# Mutating a nanobody against a LytTr DNA-binding domain

The target was the LytTr DNA-binding domain from Eubacteriales: MKDEKYIPVICGKEAAKVKVSDVVMVMKDKRKLRIVTDKKEYDYYERMERVEPFLDSRFFCCLKGCYINMEKVVSMTDQMIYFDNGFKFGLGRQNFIRARQRYKLYLKKTEINEKKACNCKQNSI

The starting nanobody, numbered sequentially rather than by an antibody scheme, was: EVQLLESGGGLVQAGDSLRLSCAASGRIFRSGSMGWFRQAPGKEREFVAAIRLGTDTTYYADSVKGRFTISRDNAKNTVYLQMNSLKPEDTAIYYCAADNVLRFDEPMKEKDVDYWGQGTQVTVSS

The predicted pose of the binder on its target:
Amino acid sequence: MKDEKYIPVICGKEAAKVKVSDVVMVMKDKRKLRIVTDKKEYDYYERMERVEPFLDSRFFCCLKGCYINMEKVVSMTDQMIYFDNGFKFGLGRQNFIRARQRYKLYLKKTEINEKKACNCKQNSI
Amino acid sequence: EVQLLESGGGLVQAGDSLRLSCAASGRIFRSGSMGWFRQAPGKEREFVAAIRLGTDTTYYADSVKGRFTISRDNAKNTVYLQMNSLKPEDTAIYYCAADNVLRFDEPMKEKDVDYWGQGTQVTVSS
């Protein structure tokens, strides 16, 4: 998309706007919110509800207090989510099964869009 | 590719101190962890200490709490293990470990380690 969305972050003495497209994960850990990007992590006091409106449809709530950017995911195997920048994130078995199912649907929608551009078809589910 | 280079091991007397260093090259940085595991002769490798690179949160095995301190140099991709009040049971090969696992508040797990150093021997005599 051409439009750039930004999350406003005030982190100690630092004030920044964080590109939503750079975000790998947003996680709530006790009272602090962590926003993980390709270049740095922001760890500051904030409520998830203040940040959630900036998270678009690329983001998936894989467990309470944790959103992952599916566009940044390259694979999910052995209860581990692998991101394109080399980071990984482990889930308990039940949450992993749910996340992998959601990621399979994400991949199928992406594959369908590319096959429409290449005159390829997928079988009906 | 990440390489881990340990230094600072040796032979000391019980009650002495040693400081281990682990220098990382490559892309271990932001939100992963670095830490130390050790393996005594005939025993399984066990967790000693870890530090989360994004928050500097530290974790220790119960057997070393109060005696060992993990720290890092922000500028040098280097992690230190200060070992005080050493005991003969601390004798082991100490391995630096690193991973790129994003975690909530929990220590490194051996099964998730991405990179290992070659190890440095610490021997504590009576």

All structures and binding outcomes described here were predicted by computation rather than measured.

## CDR3 and its neighbouring loops

The first variant combined the binder mutations Arg30Gln, Gly54Glu and Phe104Leu. Arg30 and Gly54 had only grazed the target, whereas Phe104 lay against target Met27, Asp29, Leu63 and Phe89. The predicted binding outlook was neutral, and the starting design remained the running best. Gln30 made a backbone hydrogen bond with target Glu41, and Glu54 paired with target Arg34 while approaching the like-charged Asp43. Leu104 found no lasting contact, so gains and losses may have cancelled.

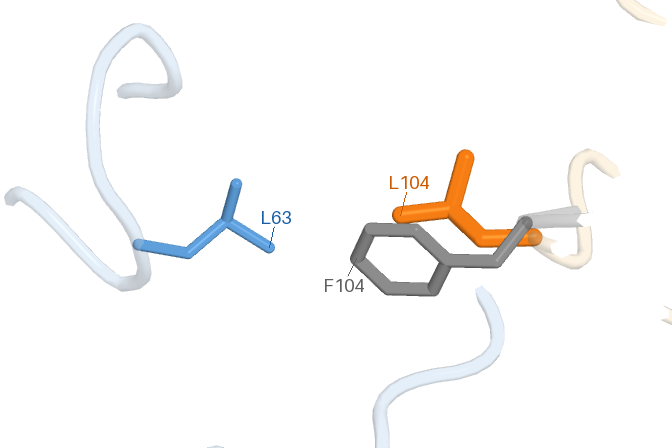
Phe104Leu near target Leu63, with the old binder laid onto the new pose; old side chains are gray, new ones orange and target residues blue. Dashes in these pictures mark polar contacts in a single prediction; only those that persist from model to model count as bonds in the text.

Val101Leu and Asp112Trp altered CDR3 residues that both met target Lys88, the valine by packing and the aspartate through a backbone hydrogen bond. Predicted affinity following these mutations turned out lower. Leu101 reached target Met80, Lys88 and Phe89, while Trp112 rested on Met80 without the hydrogen bond. Losing that bond, or an acidic group near the lysine, may have outweighed the added packing.

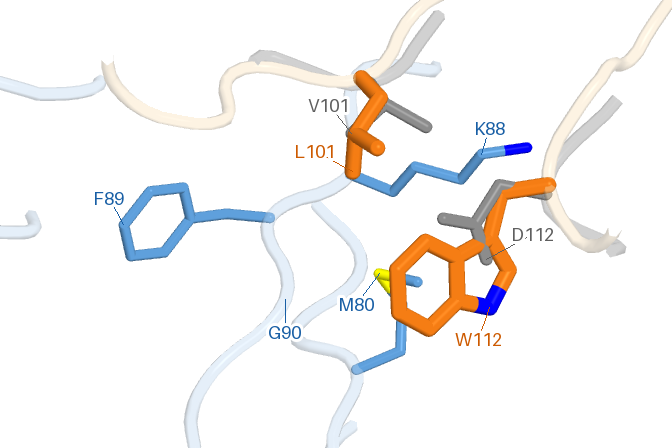
Val101Leu and Asp112Trp beside target Met80, Lys88, Phe89 and Gly90.

Arg30Gln, Phe104Trp and Asp105Ile together replaced the peripheral arginine, the ring lying on target Met27 and Phe89, and an aspartate that brushed target Asp29. When assessed, the variant was predicted to underperform the running best by a wide margin. It could not be placed reliably on the target. The indole may have been too large for the phenylalanine site, although its effect was not isolated.

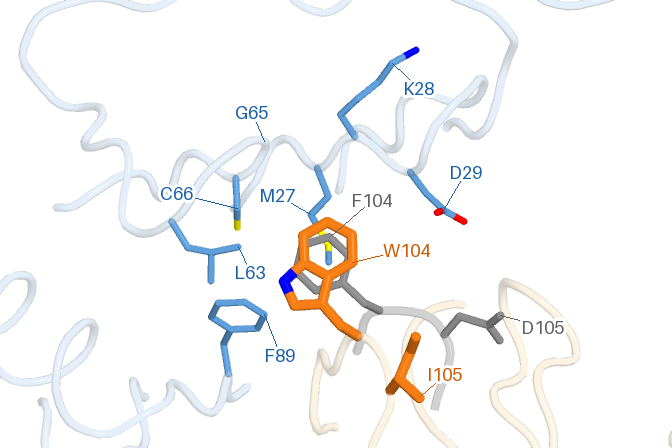
Phe104Trp and Asp105Ile with target Met27, Asp29, Leu63 and Phe89.

Val101Ile enlarged the residue against target Lys88, and Phe104Tyr added a hydroxyl to the ring beside target Leu63. In terms of predicted binding, the pair made the binder far inferior to the running best. No dependable complex emerged, so contacts could not explain why such modest chemical changes cost so much.

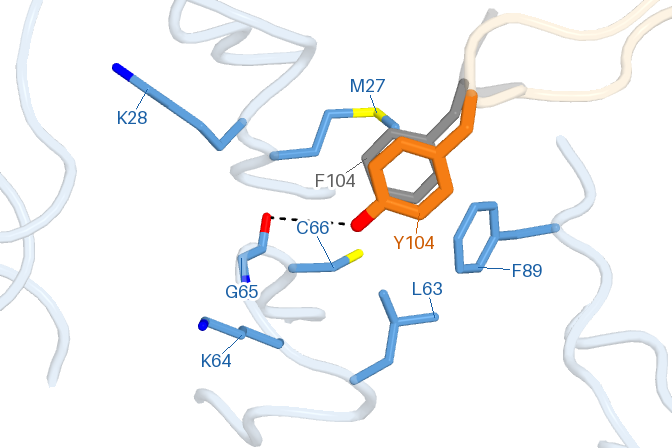
Phe104Tyr among target Met27, Leu63, Lys64 and Phe89.

Arg30Phe put a ring where arginine had skimmed target Asp38, Glu41 and Phe87, while Phe104Asn removed the ring from the target's Met27 patch. If adopted, these mutations were expected to match the running best, which was retained. Phe30 spread across target Asp38 to Glu41 and Phe87, whereas Asn104 kept only target Met27 and Asp29. New CDR1 packing may have compensated for the loss in CDR3.

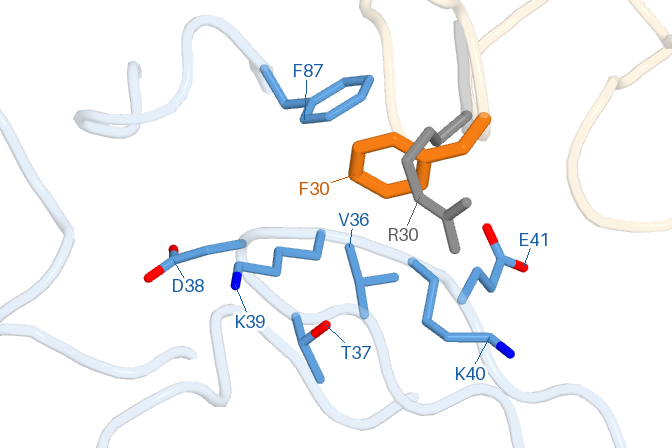
Arg30Phe with target Asp38, Lys39, Lys40, Glu41 and Phe87.

The next variant carried Arg30Gln, Thr55Trp and Asp112Gly. Arg30 and Thr55 had made glancing contacts around target Glu41, and Asp112 had hydrogen-bonded to target Lys88. The modelled outlook for binding was negative. Gln30 remained marginal, Trp55 leaned on target Arg34, and Gly112 preserved the backbone bond. Both replacements of Asp112 had now accompanied a decline, suggesting that its charge or its influence on loop shape mattered.

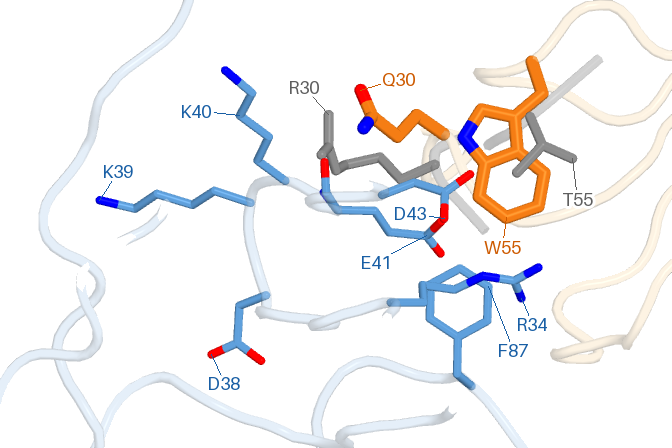
Thr55Trp and Arg30Gln near target Arg34, Glu41, Asp43 and Phe87.

Thr55Pro changed the residue lying loosely by target Arg34, Glu41 and Asp43, and Phe104Ile replaced the ring spanning target Met27 to Phe89. Computed affinity turned out essentially unchanged, and neither mutation was kept. Pro55 met target Asp29, while Ile104 held only target Phe89. Binder Arg52 moved away from target Arg34, and relief of that repulsion perhaps offset the reduced packing and the loss of binder Asp112's backbone bond.

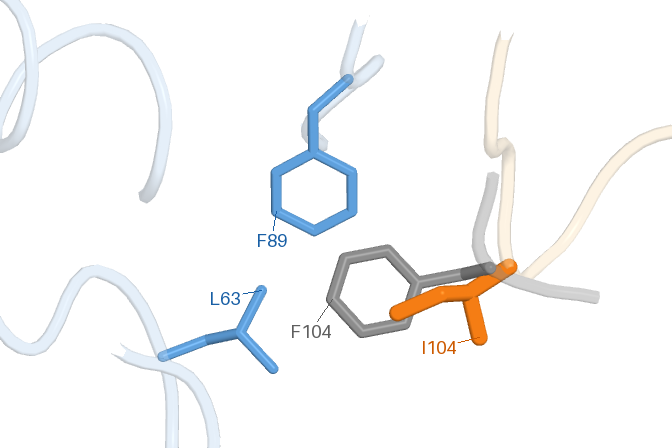
Phe104Ile with target Leu63 and Phe89, the old binder laid onto the new pose.

## Around the target's Phe87–Phe89 strand

Asn100Ser and Leu102Ala shortened residues whose backbones hydrogen-bonded to that of target Lys88. Both had touched target Phe87, and Leu102 also covered target Met25, Val36 and Phe89. On assessment, predicted binding fell far below that of the running best, with no credible binding arrangement. Alanine would leave this nonpolar surface largely uncovered, plausibly destabilising the backbone pairing, though the serine may have contributed.

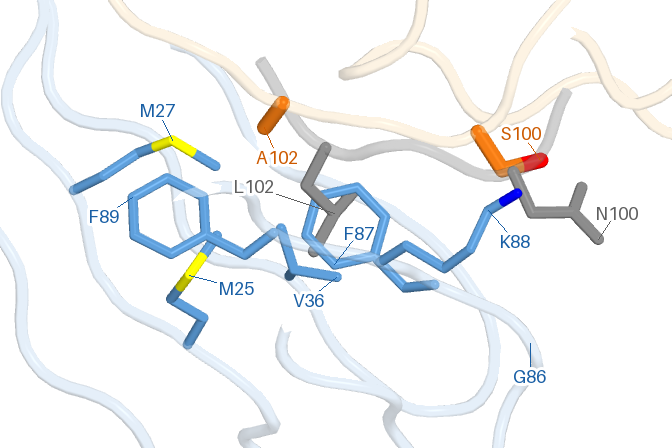
Leu102Ala and Asn100Ser with target Met25, Val36, Phe87, Lys88 and Phe89.

Arg30Gly and Gly32Ala changed CDR1 residues at the fringe of target Phe87, and Val101Leu lengthened the side chain on target Lys88. For binding the target, the combination was predicted to be superior, and it became the running best. Ala32 now pressed on Phe87 and Leu101 spanned target Met80 and Lys88, while Gly30 remained peripheral. Binder Arg52 gained a salt bridge to target Asp43 and binder Thr55 settled on target Glu41, although hydrogen bonds from binder Ser31 and Asp112 disappeared. Small additions of nonpolar surface probably helped, but no single mutation could be credited.

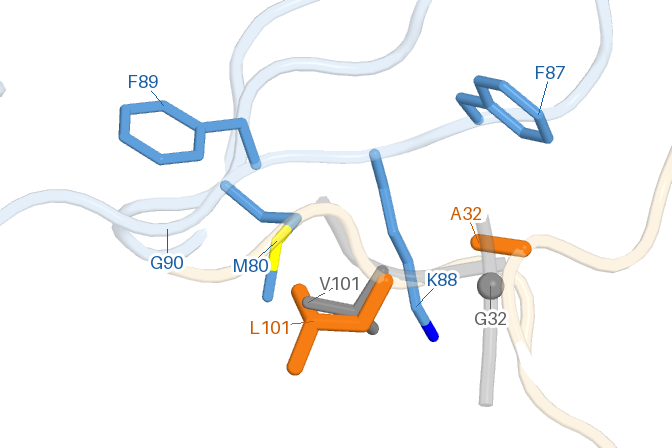
Val101Leu and Gly32Ala beside target Met80, Phe87 and Lys88.

On this new background, Ala32Tyr enlarged the residue on target Phe87. Asp105Arg reversed a charge that now paired with target Lys30, at a position also making a backbone hydrogen bond with target Asp29. Had these mutations gone ahead, the running best would probably have remained the better predicted binder. Tyr32 kept Phe87 and hydrogen-bonded to target Arg34 and Glu41, and Arg105 formed a salt bridge with Asp29. These polar gains may not have repaid the loss of the aspartate's interactions.

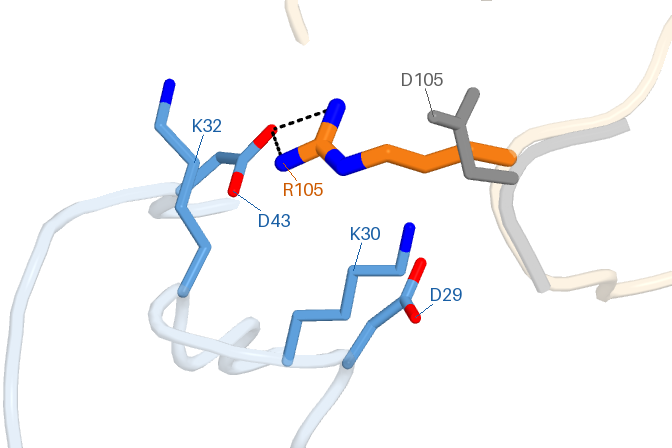
Asp105Arg near target Asp29, Lys30, Lys32 and Asp43.

Leu101Trp and Phe104Tyr enlarged the residues on the target's Met80–Lys88 surface and its Met27–Leu63 patch, respectively. The predicted binding outlook was strongly negative. Trp101 reached no new partner, Tyr104 lost target Leu63, and binder Arg52 lost its bridge to target Glu41. Since both Tyr104 variants fared very poorly, a likely inference was that this largely nonpolar site accommodated the hydroxyl badly.

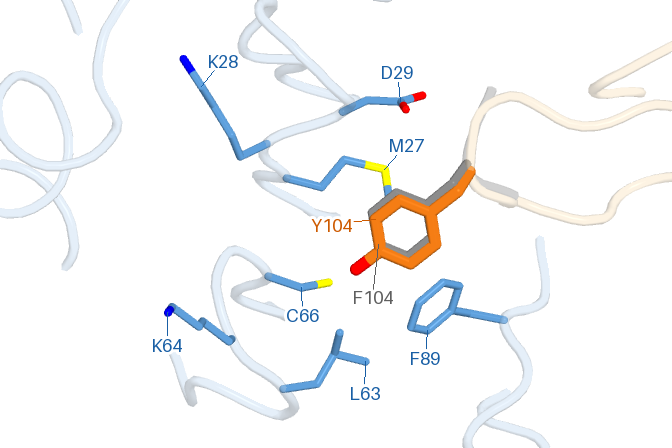
Phe104Tyr with target Met27, Asp29, Leu63 and Phe89.

Ala32Phe and Asn100Trp introduced rings in place of the alanine on target Phe87 and the asparagine paired with the backbone of target Lys88. Modelled affinity afterwards turned out much lower, and the binder's position was unresolved. Two bulky groups near Phe87 may have crowded each other and obstructed backbone pairing.

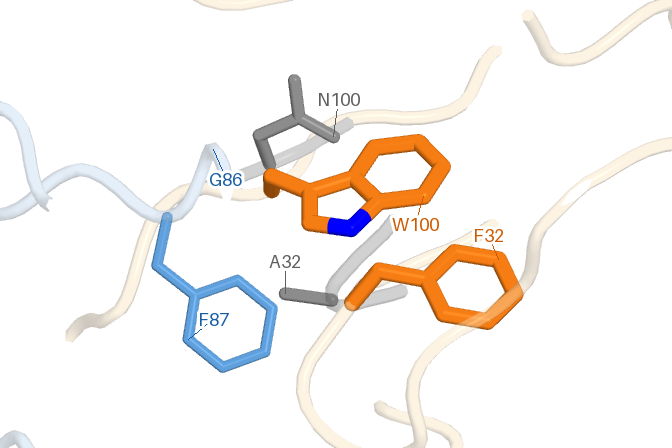
Asn100Trp and Ala32Phe beside target Gly86 and Phe87.

Leu102Lys placed a charge at the strand-pairing position over target Val36 and Phe87, while Arg103Thr replaced a residue with a backbone hydrogen bond to target Arg34. Once assessed, this binder was expected to underperform the running best severely. It had no trustworthy bound structure. Burying a lysine's charge is costly, and together with the Ala102 variant this suggested a need for hydrophobic bulk, although neither mutation was tested alone.

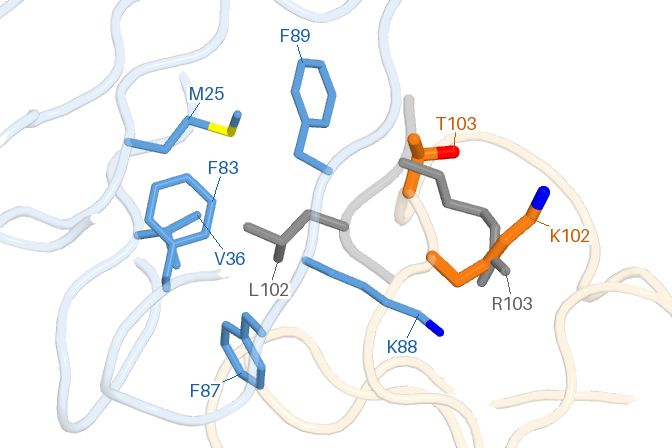
Leu102Lys and Arg103Thr near target Met25, Val36, Phe87 and Phe89, with the variant laid onto the earlier design's pose.

Ala32Gly and Leu101Val reverted the residues on target Phe87 and Met80, and Phe104Leu removed the ring bridging target Met27 and Phe89. In terms of predicted binding, these mutations made the binder inferior to the running best. Gly32 lost steady contact, Val101 kept only target Lys88, and Leu104 only Met27. Binder Ser31 regained hydrogen bonding to target Glu41, but binder Arg52 lost its salt bridges. Thinner packing and lost charge pairing were plausible causes.

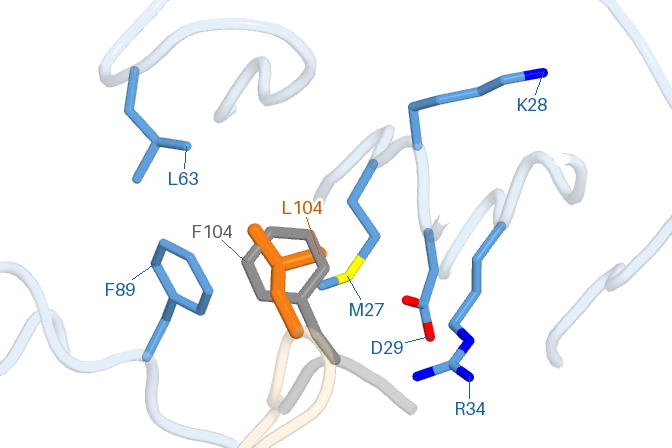
Phe104Leu with target Met27, Asp29, Leu63 and Phe89.

## CDR1, CDR2 and the edges of the site

Phe29Ile and Phe104Arg removed the binder's rings from target Asn85 and Phe87 and from the target's Met27 patch. Were they adopted, the running best was predicted to be the better binder. Ile29 made no persistent contact, and Arg104 exchanged packing for a hydrogen bond to the backbone of target Lys64. Binder Arg52 again lost its salt bridges. The new bond apparently could not make up for these losses.

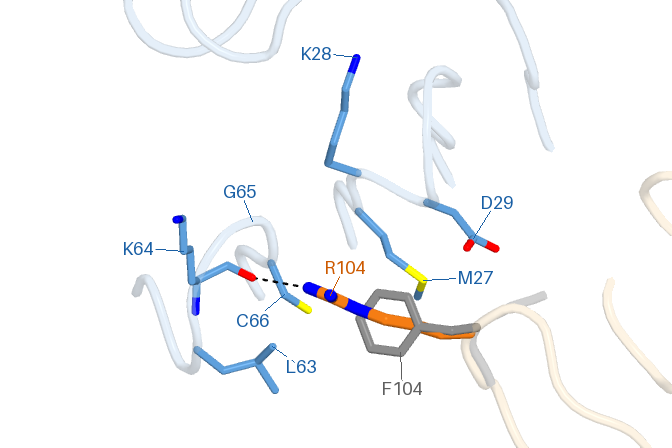
Phe104Arg near target Met27, Asp29, Leu63 and Lys64.

Arg52Ile removed the CDR2 charge paired with target Glu41 and Asp43, and Leu101Thr put a smaller, polar residue where leucine had covered target Met80 and Lys88. The computed binding outlook was sharply negative. No convincing complex was obtained, but the simultaneous loss of salt bridges and nonpolar cover offered a reasonable explanation.

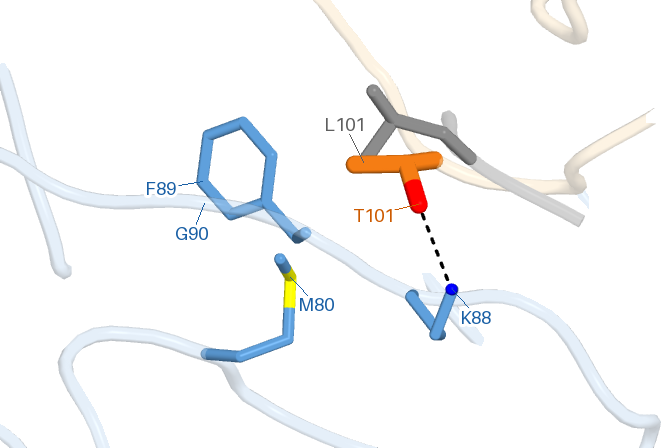
Leu101Thr beside target Met80, Lys88, Phe89 and Gly90.

Gly30Lys, Arg52Ser and Asn100Arg changed, respectively, a glycine grazing target Phe87, the arginine bridging target Glu41 and Asp43, and a backbone partner of target Lys88. Predicted affinity following the mutations turned out lower. The binder's Lys30 stayed marginal and Ser52 disengaged, whereas Arg100 preserved the pairing, hydrogen-bonded to the backbone of target Gly86 and lay along Phe87. The contacts thus pointed to removal of Arg52 as the likeliest cost.

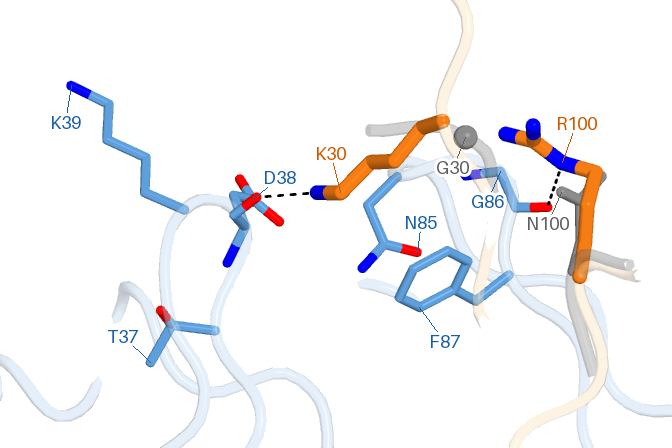
Asn100Arg and Gly30Lys with target Lys39, Asn85, Gly86 and Phe87.

Gly30Tyr and Ser31Pro replaced adjacent CDR1 residues that only brushed target Phe87. In terms of binding, the pair was predicted to be superior to the running best, and both were kept. Tyr30 and binder Asn100 now rested on Phe87, Pro31 remained peripheral, and binder Arg52 lost its bridge to target Glu41. Aromatic packing, perhaps aided by a loop stiffened by proline, could account for the gain.

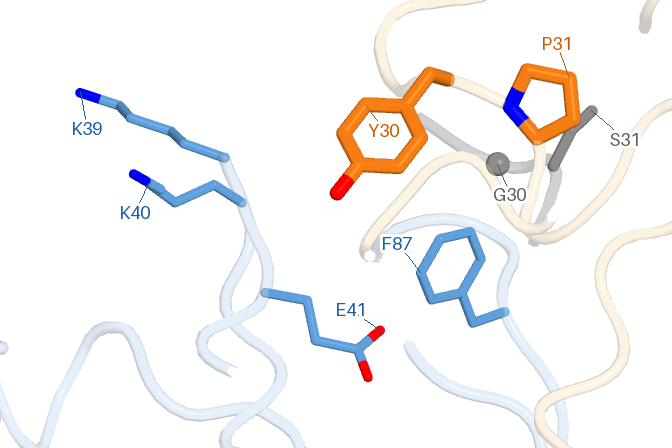
Gly30Tyr and Ser31Pro near target Lys39, Lys40, Glu41 and Phe87, with the old binder laid onto the new pose.

## The interface as a whole

The best design overall carried Arg30Tyr, Ser31Pro, Gly32Ala and Val101Leu, and was predicted to bind far better than the start through a confidently modelled interface: EVQLLESGGGLVQAGDSLRLSCAASGRIFYPASMGWFRQAPGKEREFVAAIRLGTDTTYYADSVKGRFTISRDNAKNTVYLQMNSLKPEDTAIYYCAADNLLRFDEPMKEKDVDYWGQGTQVTVSS

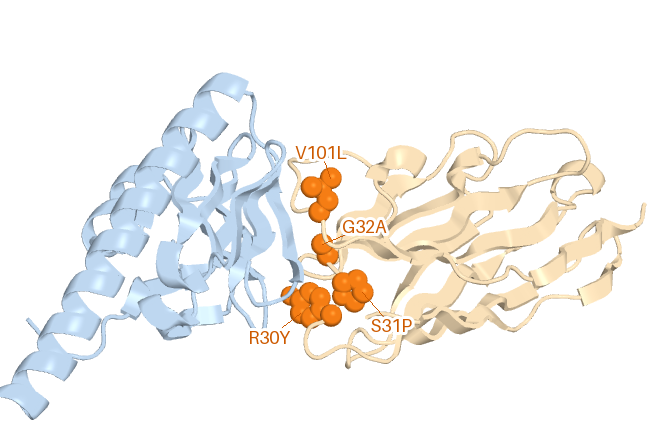
The final complex, with the target pale blue, the binder pale orange and side chains differing from the start as orange spheres.

The predictions favored a binder whose residues 100 and 102 paired with the backbone of target Lys88, surrounded by nonpolar packing. Leu102 covered target Val36 and Phe87, Leu101 reached target Met80, and Phe104 lay on target Met27 and Phe89. In CDR1, they favored aromatic Tyr30 and small Ala32 against target Phe87, with Pro31 between them and Phe29 retained. Arg52 was best kept, although its salt bridges varied between models, and binder Asp105 and Asp114 complemented target Lys30 and Lys88.

The predictions disfavored variants with alanine or lysine at binder position 102, tyrosine, tryptophan or arginine at 104, aromatic rings at 32, or replacements of Arg52 or Asp112. Smaller uncharged residues at 104 were at best tolerated. Because every variant combined mutations, these preferences remained inferences about individual positions.